Target, a Sigma 54 modulation/S30EA ribosomal protein C-terminal domain-containing protein from *Nocardia*, possibly shown as one domain only: MVVAGAVPAWEIERAEQVIEQILDRHRAGGVARVRMTRLRSPFGPILVQIDHDLDGRVRTQVAAPSGAAVTAAATRLDRHLQRLDGFTALRWWSEPGRPPLACPSETRPILRRKDIRPRHCDPRAAVAAMDRMDYDAHLFIDSESGQDAVVYWAGPRGVALARRRGTYPARAHGDAPLHIDPRKIRTLTDTDAAVLLCERGLPFLFFSDPVHRRGRLLYRRYDGDLGLLVPNSAPPAQ
Starting binder, a designed minibinder of 71 residues: KKYKDMSENEKNQQQQALSILIADEELDKELIKFARKNPDKLSIDKLNKAIDSFYKTGKAAETLAKILKGQ

A model of the two together, with the target as the first chain:
């Protein structure tokens, strides 16, 4: 258990007990790492993040008011593990209980910059990875088009796919529940992307950097400040 | 249906749908502000239809304006 900020001891103890019970019910062996973070103020929401190795990395995360956070995290974890244990179908809709992070705000700083190696995979595998890590959007290299791409929860319409250069005139990308965003993404500096995201109240922004012409993903952190995913230059592959 | 009478899930669905439409870079900031101030006008069913049209055209301004006028 890792704790940041003022989290009551009784909530910490309850989280340990409840999360262990859920992992046992799903026969999820191994060690789960739990982080509880008091956000923004001493009276702010508590973020619960549960990392577990279940045939690859799995993360469940939710922010809720103090006193409700453990129940919200437990409910979300139980549903998450149930999908991973027995479902062959992808999740195609946002979790109904997760409040949106999209709101207009003053320009916020980018507090976290993560240099990542995006996975080279098809869009279905990207959606599965988004669900496993409990992300709102997931940056990857789309093996079908060779482009930097993002899958994201498209609200009531399920899941959408955006590609850096856009999608050429309508080819059916076959299997129903994935919507194709046809647009080419904007070329922006990180600073201009942050201004745009905050001014329009976007939950995240997929944009192209002007120097390397690679797709970057700017997103809202649970604390209200911004995070940035930057693809690394990979060494030459064979 | 009034926003105050919506469930938390319905409120979340409405805001998620709006967030998709405001990705249209040609959308006027004042229209976005008006939409956020008038959640009672944001029928989830109409927003879903607008999202379908948005993924075909990349444009949301006319459709969102119609929704806000009750059309």
């Amino acid at each position: 258990m890792v704790v940041a900020g003022a989290v009551p001891a009784w909530e910490i103890e309850r989280a340990e007990q409840v999360i262990e019970q859920i992992l046992d019910r799903h026969r999820a062996g191994g060690v789960a790492r739990v982080r509880m973070t008091r956000l923004r103020s001493p009276f702010g929401p508590i973020l619960v993040q549960i990392d577990h190795d279940l045939d690859g990395r799995v993360r469940t995360q939710v922010a809720a008011p103090s006193g409700a956070a453990v129940t919200a995290a437990a409910t979300r974890l139980d549903r998450h593990l149930q999908r991973l244990d027995g479902f062959t179908a992808l999740r195609w809709w946002s979790e109904p209980g997760r409040p949106p992070l999209a709101c207009p705000s003053e320009t916020r700083p980018i507090l976290r910059r993560k240099d990542i190696r995006p996975r080279h995979c098809d869009p279905r595998a990207a959606v599965a990875a988004m669900d496993r890590m409990d992300y709102d959007a997931h940056l990857f290299i789309d093996s079908e088009s060779g482009q930097d791409a993002v899958v994201y929860w498209a609200g009531p319409r399920g899941v959408a796919l955006a590609r850096r250069r856009g999608t050429y005139p309508a080819r059916a990308h076959g299997d129903a529940p994935l919507h194709i965003d046809p647009r080419k993404i904007r070329t922006l500096t990180d600073t201009d992307a942050a201004v745009l995201l905050c001014e329009r109240g976007l939950p995240f922004l997929f944009f192209s950097d002007p120097v390397h012409r690679r797709g970057r993903l700017l997103y809202r952190r649970y604390d209200g400040d911004l995070g940035l995913l930057v693809p690394n230059s990979a060494p030459p592959a064979q | 249906k009034k926003y105050k009478d919506m469930s938390e899930n319905e409120k979340n669905q409405q805001q998620q749908a709006l967030s998709i439409l405001i990705a249209d870079e040609e959308l006027d900031k004042e229209l976005i502000k008006f939409a956020r101030k008038n959640p009672d006008k944001l029928s989830i069913d109409k927003l879903n239809k607008a999202i379908d049209s948005f993924y075909k055209t990349g444009k949301a301004a006319e459709t969102l304006a119609k929704i806000l006028k009750g059309q």

The binder approached a mixed surface of the target. A loop running from S94 to P104 supplied several prolines and R98. Beside it lay a strand from Y152 to R157, and around the rest of the site stood three arginines, R183, R186 and R200, with E199 and L202 close by. The binder met this surface with three helices: helix 1 along the proline-rich loop and the strand, the turn after it near the arginines, helix 2 by E199 and R200, and helix 3 across the strand, where Y55 reached into a pocket lined by Y152, A154, A160, H179 and D181. Structures and outcomes alike are computed, not measured: each effect on binding is a call based on how a structure prediction model judged the interface, and whether any of these designs really binds is unknown.

The first mutant carried Q16R. Q16, on helix 1 of the binder, rested against G155 of the target and made no other contact. When the mutation was introduced into the starting design, binding to the target was predicted to improve, and R16 was carried forward. The arginine touched S94 and P100 as well as G155, and its side chain hydrogen-bonded to the backbone of R98. The likely reason is its longer reach and added hydrogen bond, which seem to have outweighed the cost of sitting near the like charge of R98.

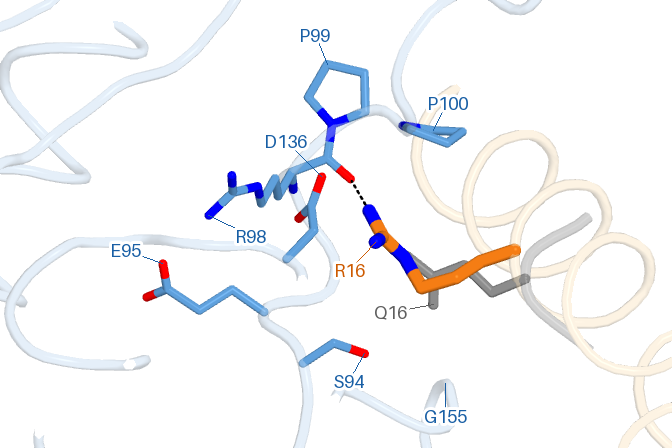
Q16R in close-up, with the old side chain in gray, the new one in orange and target residues including S94, R98, P100 and G155 in blue. In every panel, a dashed line is a polar contact in that particular model; some don't hold up in repeat predictions, and the text doesn't count them.

Next came I22Q, near the end of helix 1. I22 lay against L202 of the target, while its backbone hydrogen-bonded to R200. Under I22Q, the predicted affinity of the binder moved downward, so I22 stayed. Q22 kept the backbone bond and added a side-chain hydrogen bond to the backbone of R200, but contact with L202 was gone, and neighboring contacts by Q15, E25 and R36 were lost too. A polar side chain was probably a poor replacement for a nonpolar one beside a leucine.

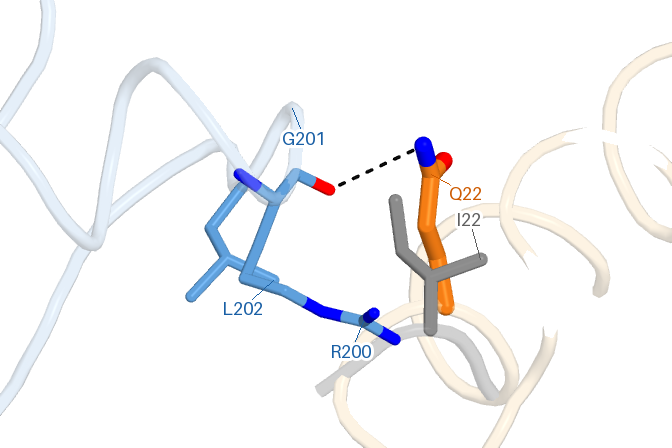
I22Q in close-up beside R200, G201 and L202 of the target.

The mutation I51E fell on helix 3, where I51 lay against the target's R157. With I51E made, recognition of the target was predicted to deteriorate badly, and the mutant was set aside. E51 made only marginal contact with A154 and G155. Nearby, N48 lost P156, and Y55 lost both its hydrogen bond to Y152 and its contact with D181. Glutamate might have been expected to attract R157, yet no such pairing appeared; the loss of a nonpolar side chain here is the likelier explanation.

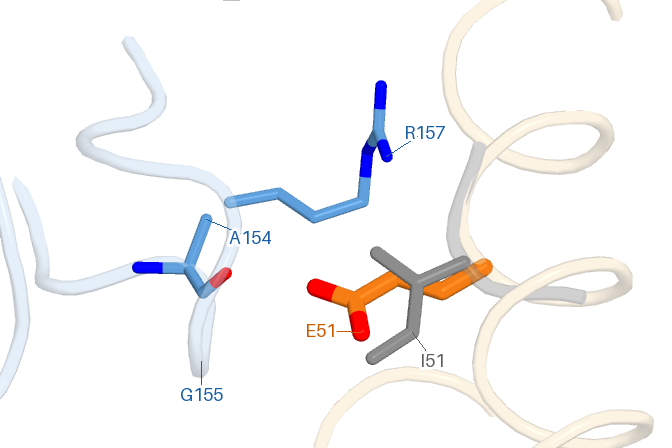
I51E in close-up beside A154, G155 and R157 of the target.

Y55R changed the helix 3 residue that filled the pocket. Y55 hydrogen-bonded to Y152 and touched A154, A160, H179 and D181 of the target. What was modeled in this case was Y55R, and it appeared to impair predicted binding severely; the best design so far kept its tyrosine. The model could not place the mutant reliably, so no new contacts can be described. Arginine has no aromatic ring and brings a charge, and it was probably unable to replace tyrosine's broad set of contacts.

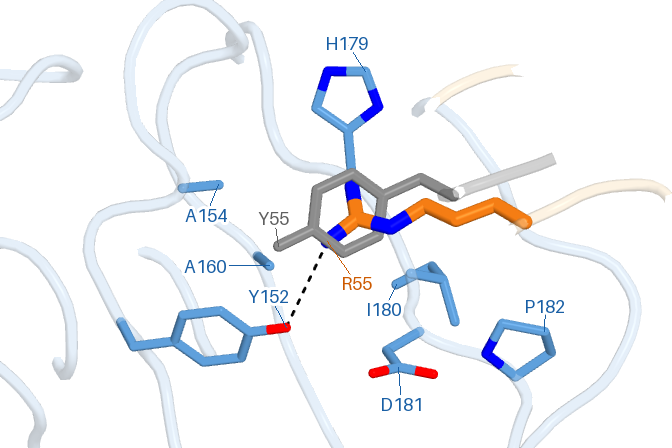
Y55R in close-up beside Y152, A154, A160, H179, I180, D181 and P182 of the target.

K29R exchanged one positive side chain for another on helix 2, where K29 formed a salt bridge with the target's E199. What K29R produced, where the target was concerned, was weaker predicted binding, and K29 was retained. R29 kept the salt bridge and even lay more closely against E199. The contacts therefore do not explain the decline.

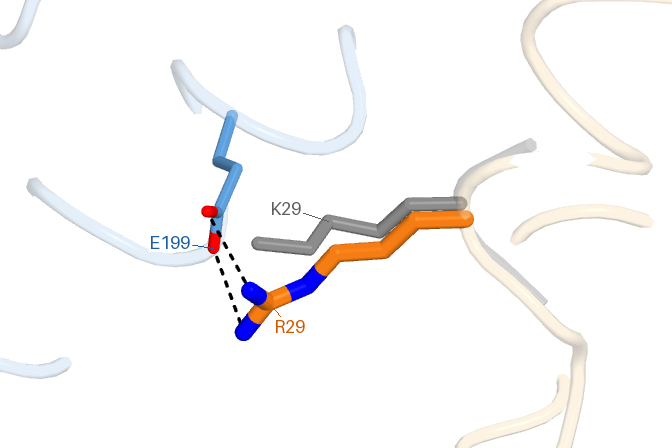
K29R in close-up beside E199 of the target.

G58Y put a large aromatic side chain on the loop after helix 3. G58 only grazed P182 and R183 of the target. If one had to sum up the predicted effect of G58Y in a word, it would be "worse", and by a wide margin; the glycine remained. The position of Y58 could not be modeled with confidence. A plausible reason is bulk, since a big ring was added where there had been no side chain at all.

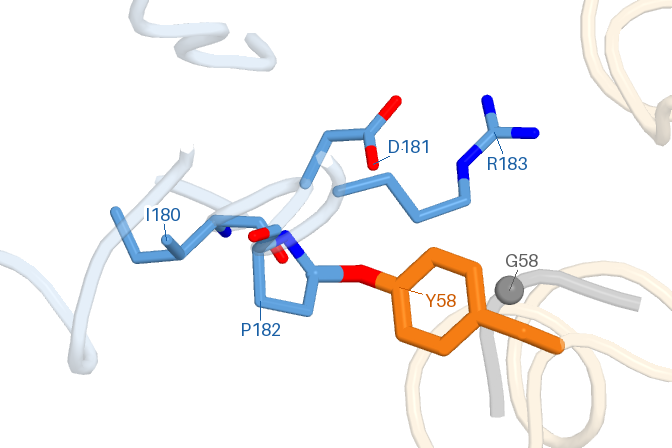
G58Y in close-up beside I180, D181, P182 and R183 of the target.

Q13R was made on helix 1, one turn from R16. Q13 had only a faint contact with P96 of the target. When Q13R was introduced into the best design so far, binding was predicted to weaken, and Q13 was kept. R13 brushed P96 and P156 without settling firmly against either. Unlike the arginine at position 16, it gained no hydrogen bond or acidic partner, which may be why the added charge did not pay.

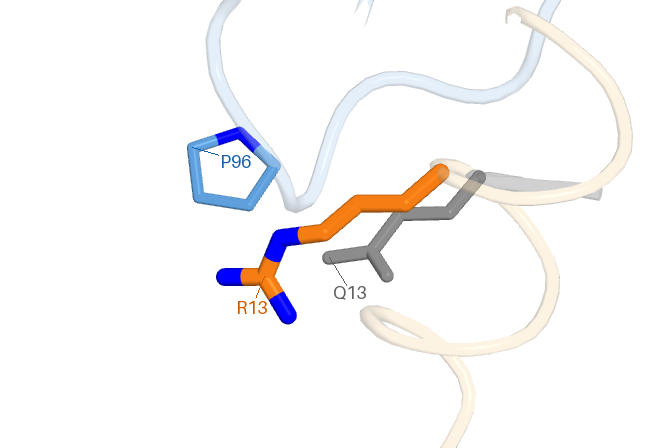
Q13R in close-up beside P96 of the target.

D24H altered the turn between helices 1 and 2. The backbone of D24 hydrogen-bonded to R200, and its acidic side chain sat in the neighborhood of the target's arginines. Under D24H, the predicted affinity moved sharply downward, and the mutant was not carried forward. This happened despite several new contacts: H24 hydrogen-bonded to R183 and lay against it, its backbone now bonded to R186 as well as R200, and E25 gained a salt bridge with R183. Against that, A23 lost its backbone bond to R183, and D52 and Y55 each lost a contact. Loss of a negative charge among arginines is a reasonable inference.

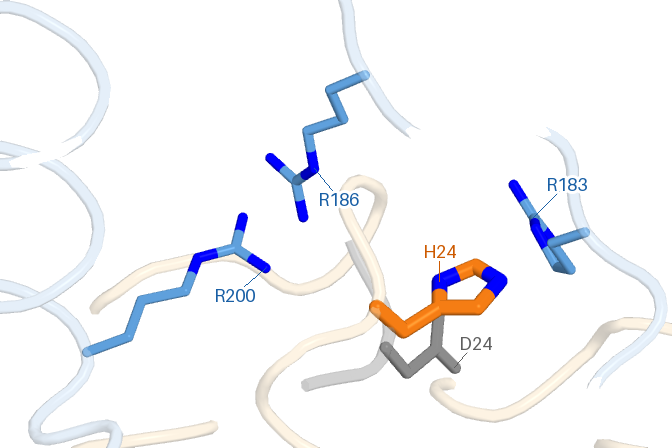
D24H in close-up beside R183, R186 and R200 of the target.

E25M replaced the next residue of the same turn. E25 made a salt bridge with R186 of the target and lay along its side chain. With E25M made, recognition of the target was predicted to deteriorate markedly, so E25 stayed in place. The model gave no dependable position for M25. Methionine is uncharged and cannot form the salt bridge, which probably accounts for at least part of the loss.

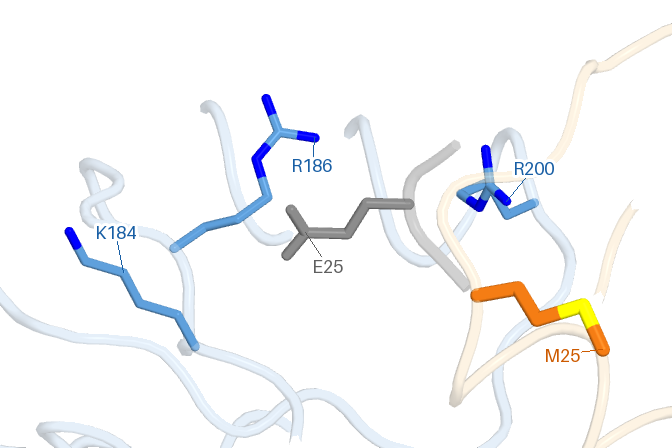
E25M laid onto the earlier design's pose, beside K184, R186 and R200 of the target.

G58T revisited the loop glycine with a much smaller side chain than tyrosine. The starting point was the same slight contact with P182 and R183. What was modeled was G58T, and it appeared to impair predicted binding severely, leaving the best design unchanged. T58 did gain contact with P182, but Y55 lost its contact with A154. Since both threonine and tyrosine fared badly, it seems that any side chain of appreciable size is unwelcome here.

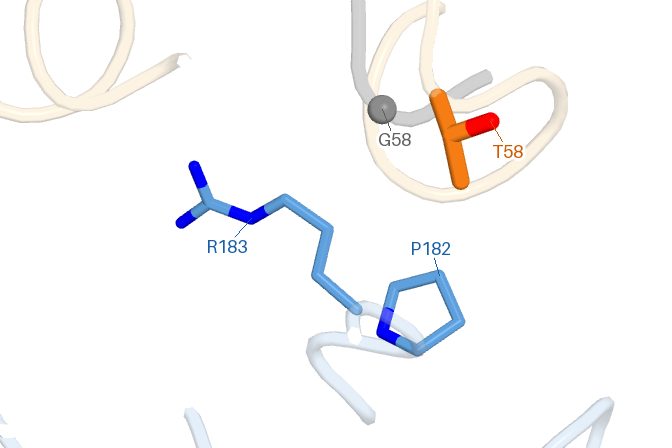
G58T in close-up beside P182 and R183 of the target.

N48V was placed on helix 3, where N48 lay against P156 and R157 of the target. What N48V produced, where the target was concerned, was tighter predicted binding, and V48 joined R16 in the best design so far. V48 touched the same two residues. Around it, A17 and I44 came into contact with P156 and Q13 with G155, while D52 lost its packing against R157 and Y55 its contact with A154. A nonpolar side chain probably suits the proline better than a polar amide.

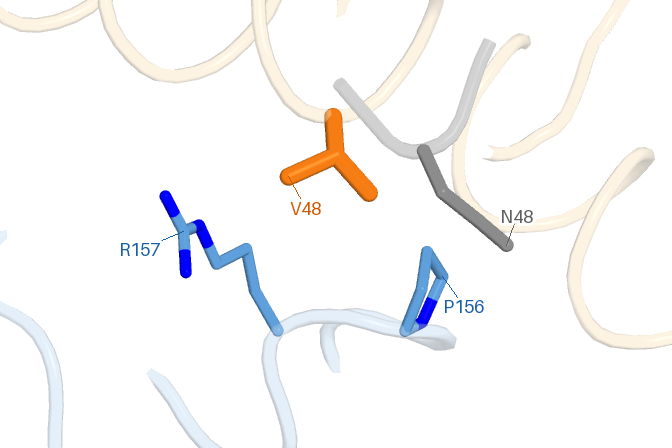
N48V in close-up beside P156 and R157 of the target.

D52I, one turn further along helix 3, removed an acidic side chain that formed a salt bridge with the target's R157. In a word, the predicted effect of D52I was "worse", and heavily so; D52 was retained. I52 could not be placed with confidence. Isoleucine cannot pair with the positive charge of R157, and that is the most likely source of the loss.

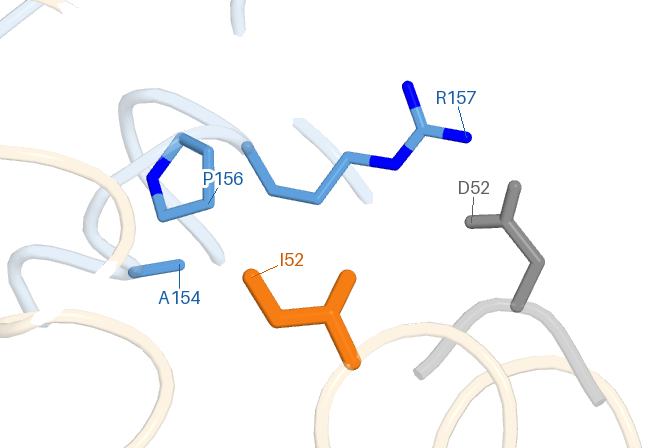
D52I laid onto the earlier design's pose, beside A154, P156 and R157 of the target.

E25N tested a polar but uncharged residue in the turn, where E25 held its salt bridge with R186. When E25N was introduced into the best design so far, binding to the target was predicted to weaken, and glutamate was kept again. N25 still lay against R186, and D52 regained contact with R157, but the salt bridge was gone. Like methionine before it, asparagine lacked the negative charge, which fits both results.

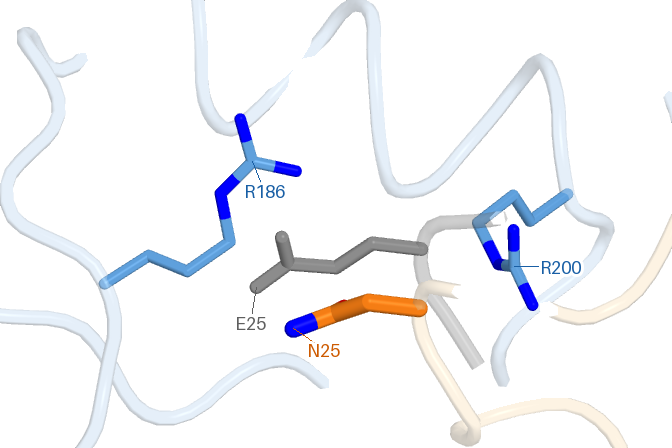
E25N in close-up beside R186 and R200 of the target.

R36E reversed the charge of a helix 2 residue. R36 lay against P104 of the target, and its side chain hydrogen-bonded to the backbone of R200 and G201. Under R36E, the predicted affinity fell steeply, and R36 remained. The mutant's placement was too uncertain to list new contacts. Glutamate is shorter and oppositely charged, so it probably could not take over the arginine's role.

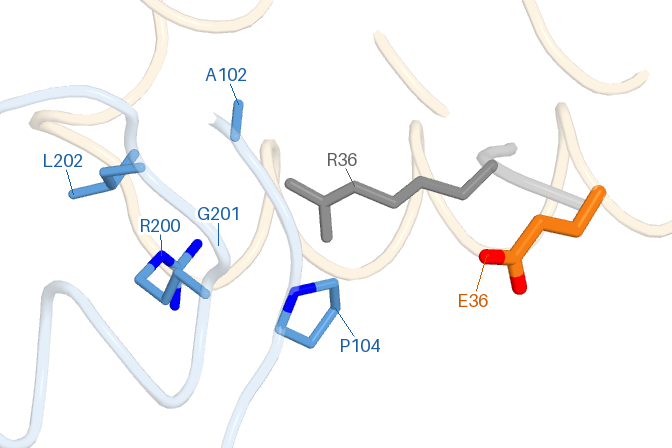
R36E laid onto the earlier design's pose, beside A102, P104, R200, G201 and L202 of the target.

N12Q lengthened a side chain on helix 1 without changing its polarity. N12 rested against R98 and P99 of the target. With N12Q made, recognition was predicted to deteriorate, and the mutant was dropped. Q12 touched G97 and R98 instead, and R16 lost its hydrogen bond to the backbone of R98. The extra length may have disturbed this crowded stretch.

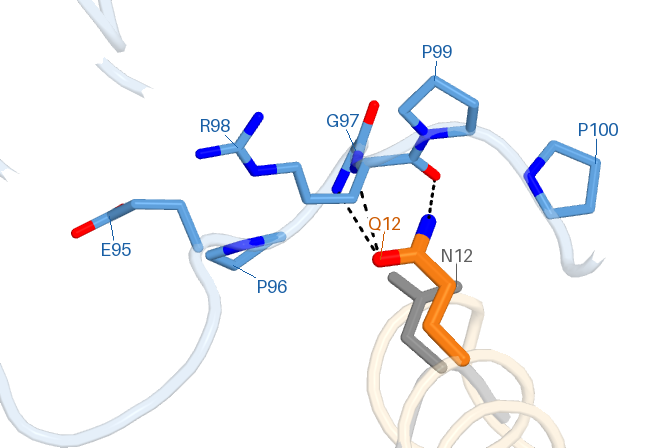
N12Q in close-up beside E95, P96, G97, R98, P99 and P100 of the target.

L27V trimmed a nonpolar residue at the end of the turn, whose contact with the target was a backbone hydrogen bond to R200. What was modeled was L27V, and it appeared to enhance predicted binding; V27 was carried forward. The backbone bond was unchanged, and D52 packed against R157 once more. Nothing that V27 itself touched explains the gain.

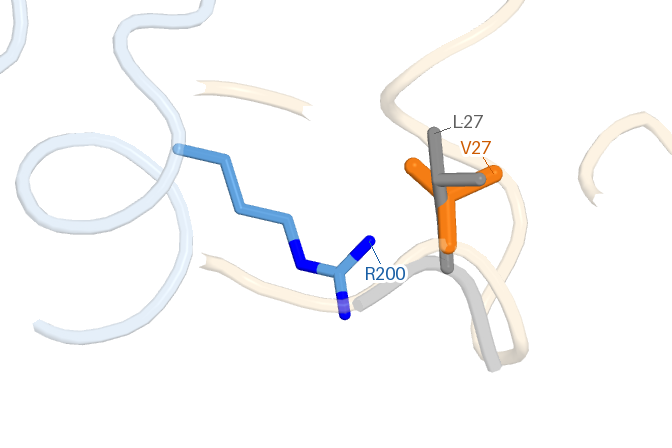
L27V in close-up beside R200 of the target.

The best design overall therefore combined Q16R, N48V and L27V, and its predicted binding was far better than that of the starting design. In its final modeled pose, R16 also formed a salt bridge with D136 of the target and a hydrogen bond with S94.

Final binder: KKYKDMSENEKNQQQRALSILIADEEVDKELIKFARKNPDKLSIDKLVKAIDSFYKTGKAAETLAKILKGQ

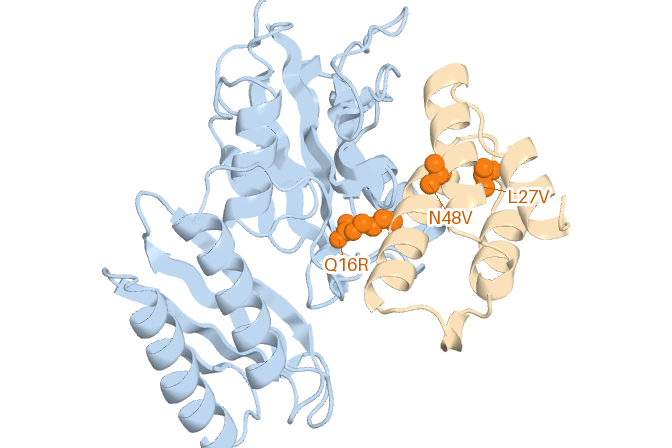
The whole final complex, with the target in pale blue, the binder in pale orange and the side chains that differ from the start, at positions 16, 27 and 48, as orange spheres.

Taken together, the predictions favor a binder that matches this target's charges and fills its nonpolar patches. The arginines call for acids: E25 opposite R186 and D52 opposite R157 each lost ground when the negative charge was removed, and D24 appears to belong to the same group, although its histidine mutant shifted several contacts at once. On helix 2, R36 is favored for its hold on the backbone of R200 and G201, and K29 for its salt bridge with E199, though why lysine outdid arginine there remains unexplained.

Nonpolar side chains are favored at position 22, beside L202, and at positions 48 and 51, beside P156 and R157. Y55 is best left as the aromatic residue that fills the pocket around Y152, A160 and H179. An arginine is favored at position 16, where it finds partners, but not at position 13, where it found none.

The predictions also warn against side chains at G58, large or modest, against lengthening N12, and against giving up acids near the target's arginines. Valine at position 27 is favored too, but as an observation without a clear cause. D24H offers a broader caution: new contacts alone did not guarantee a better prediction.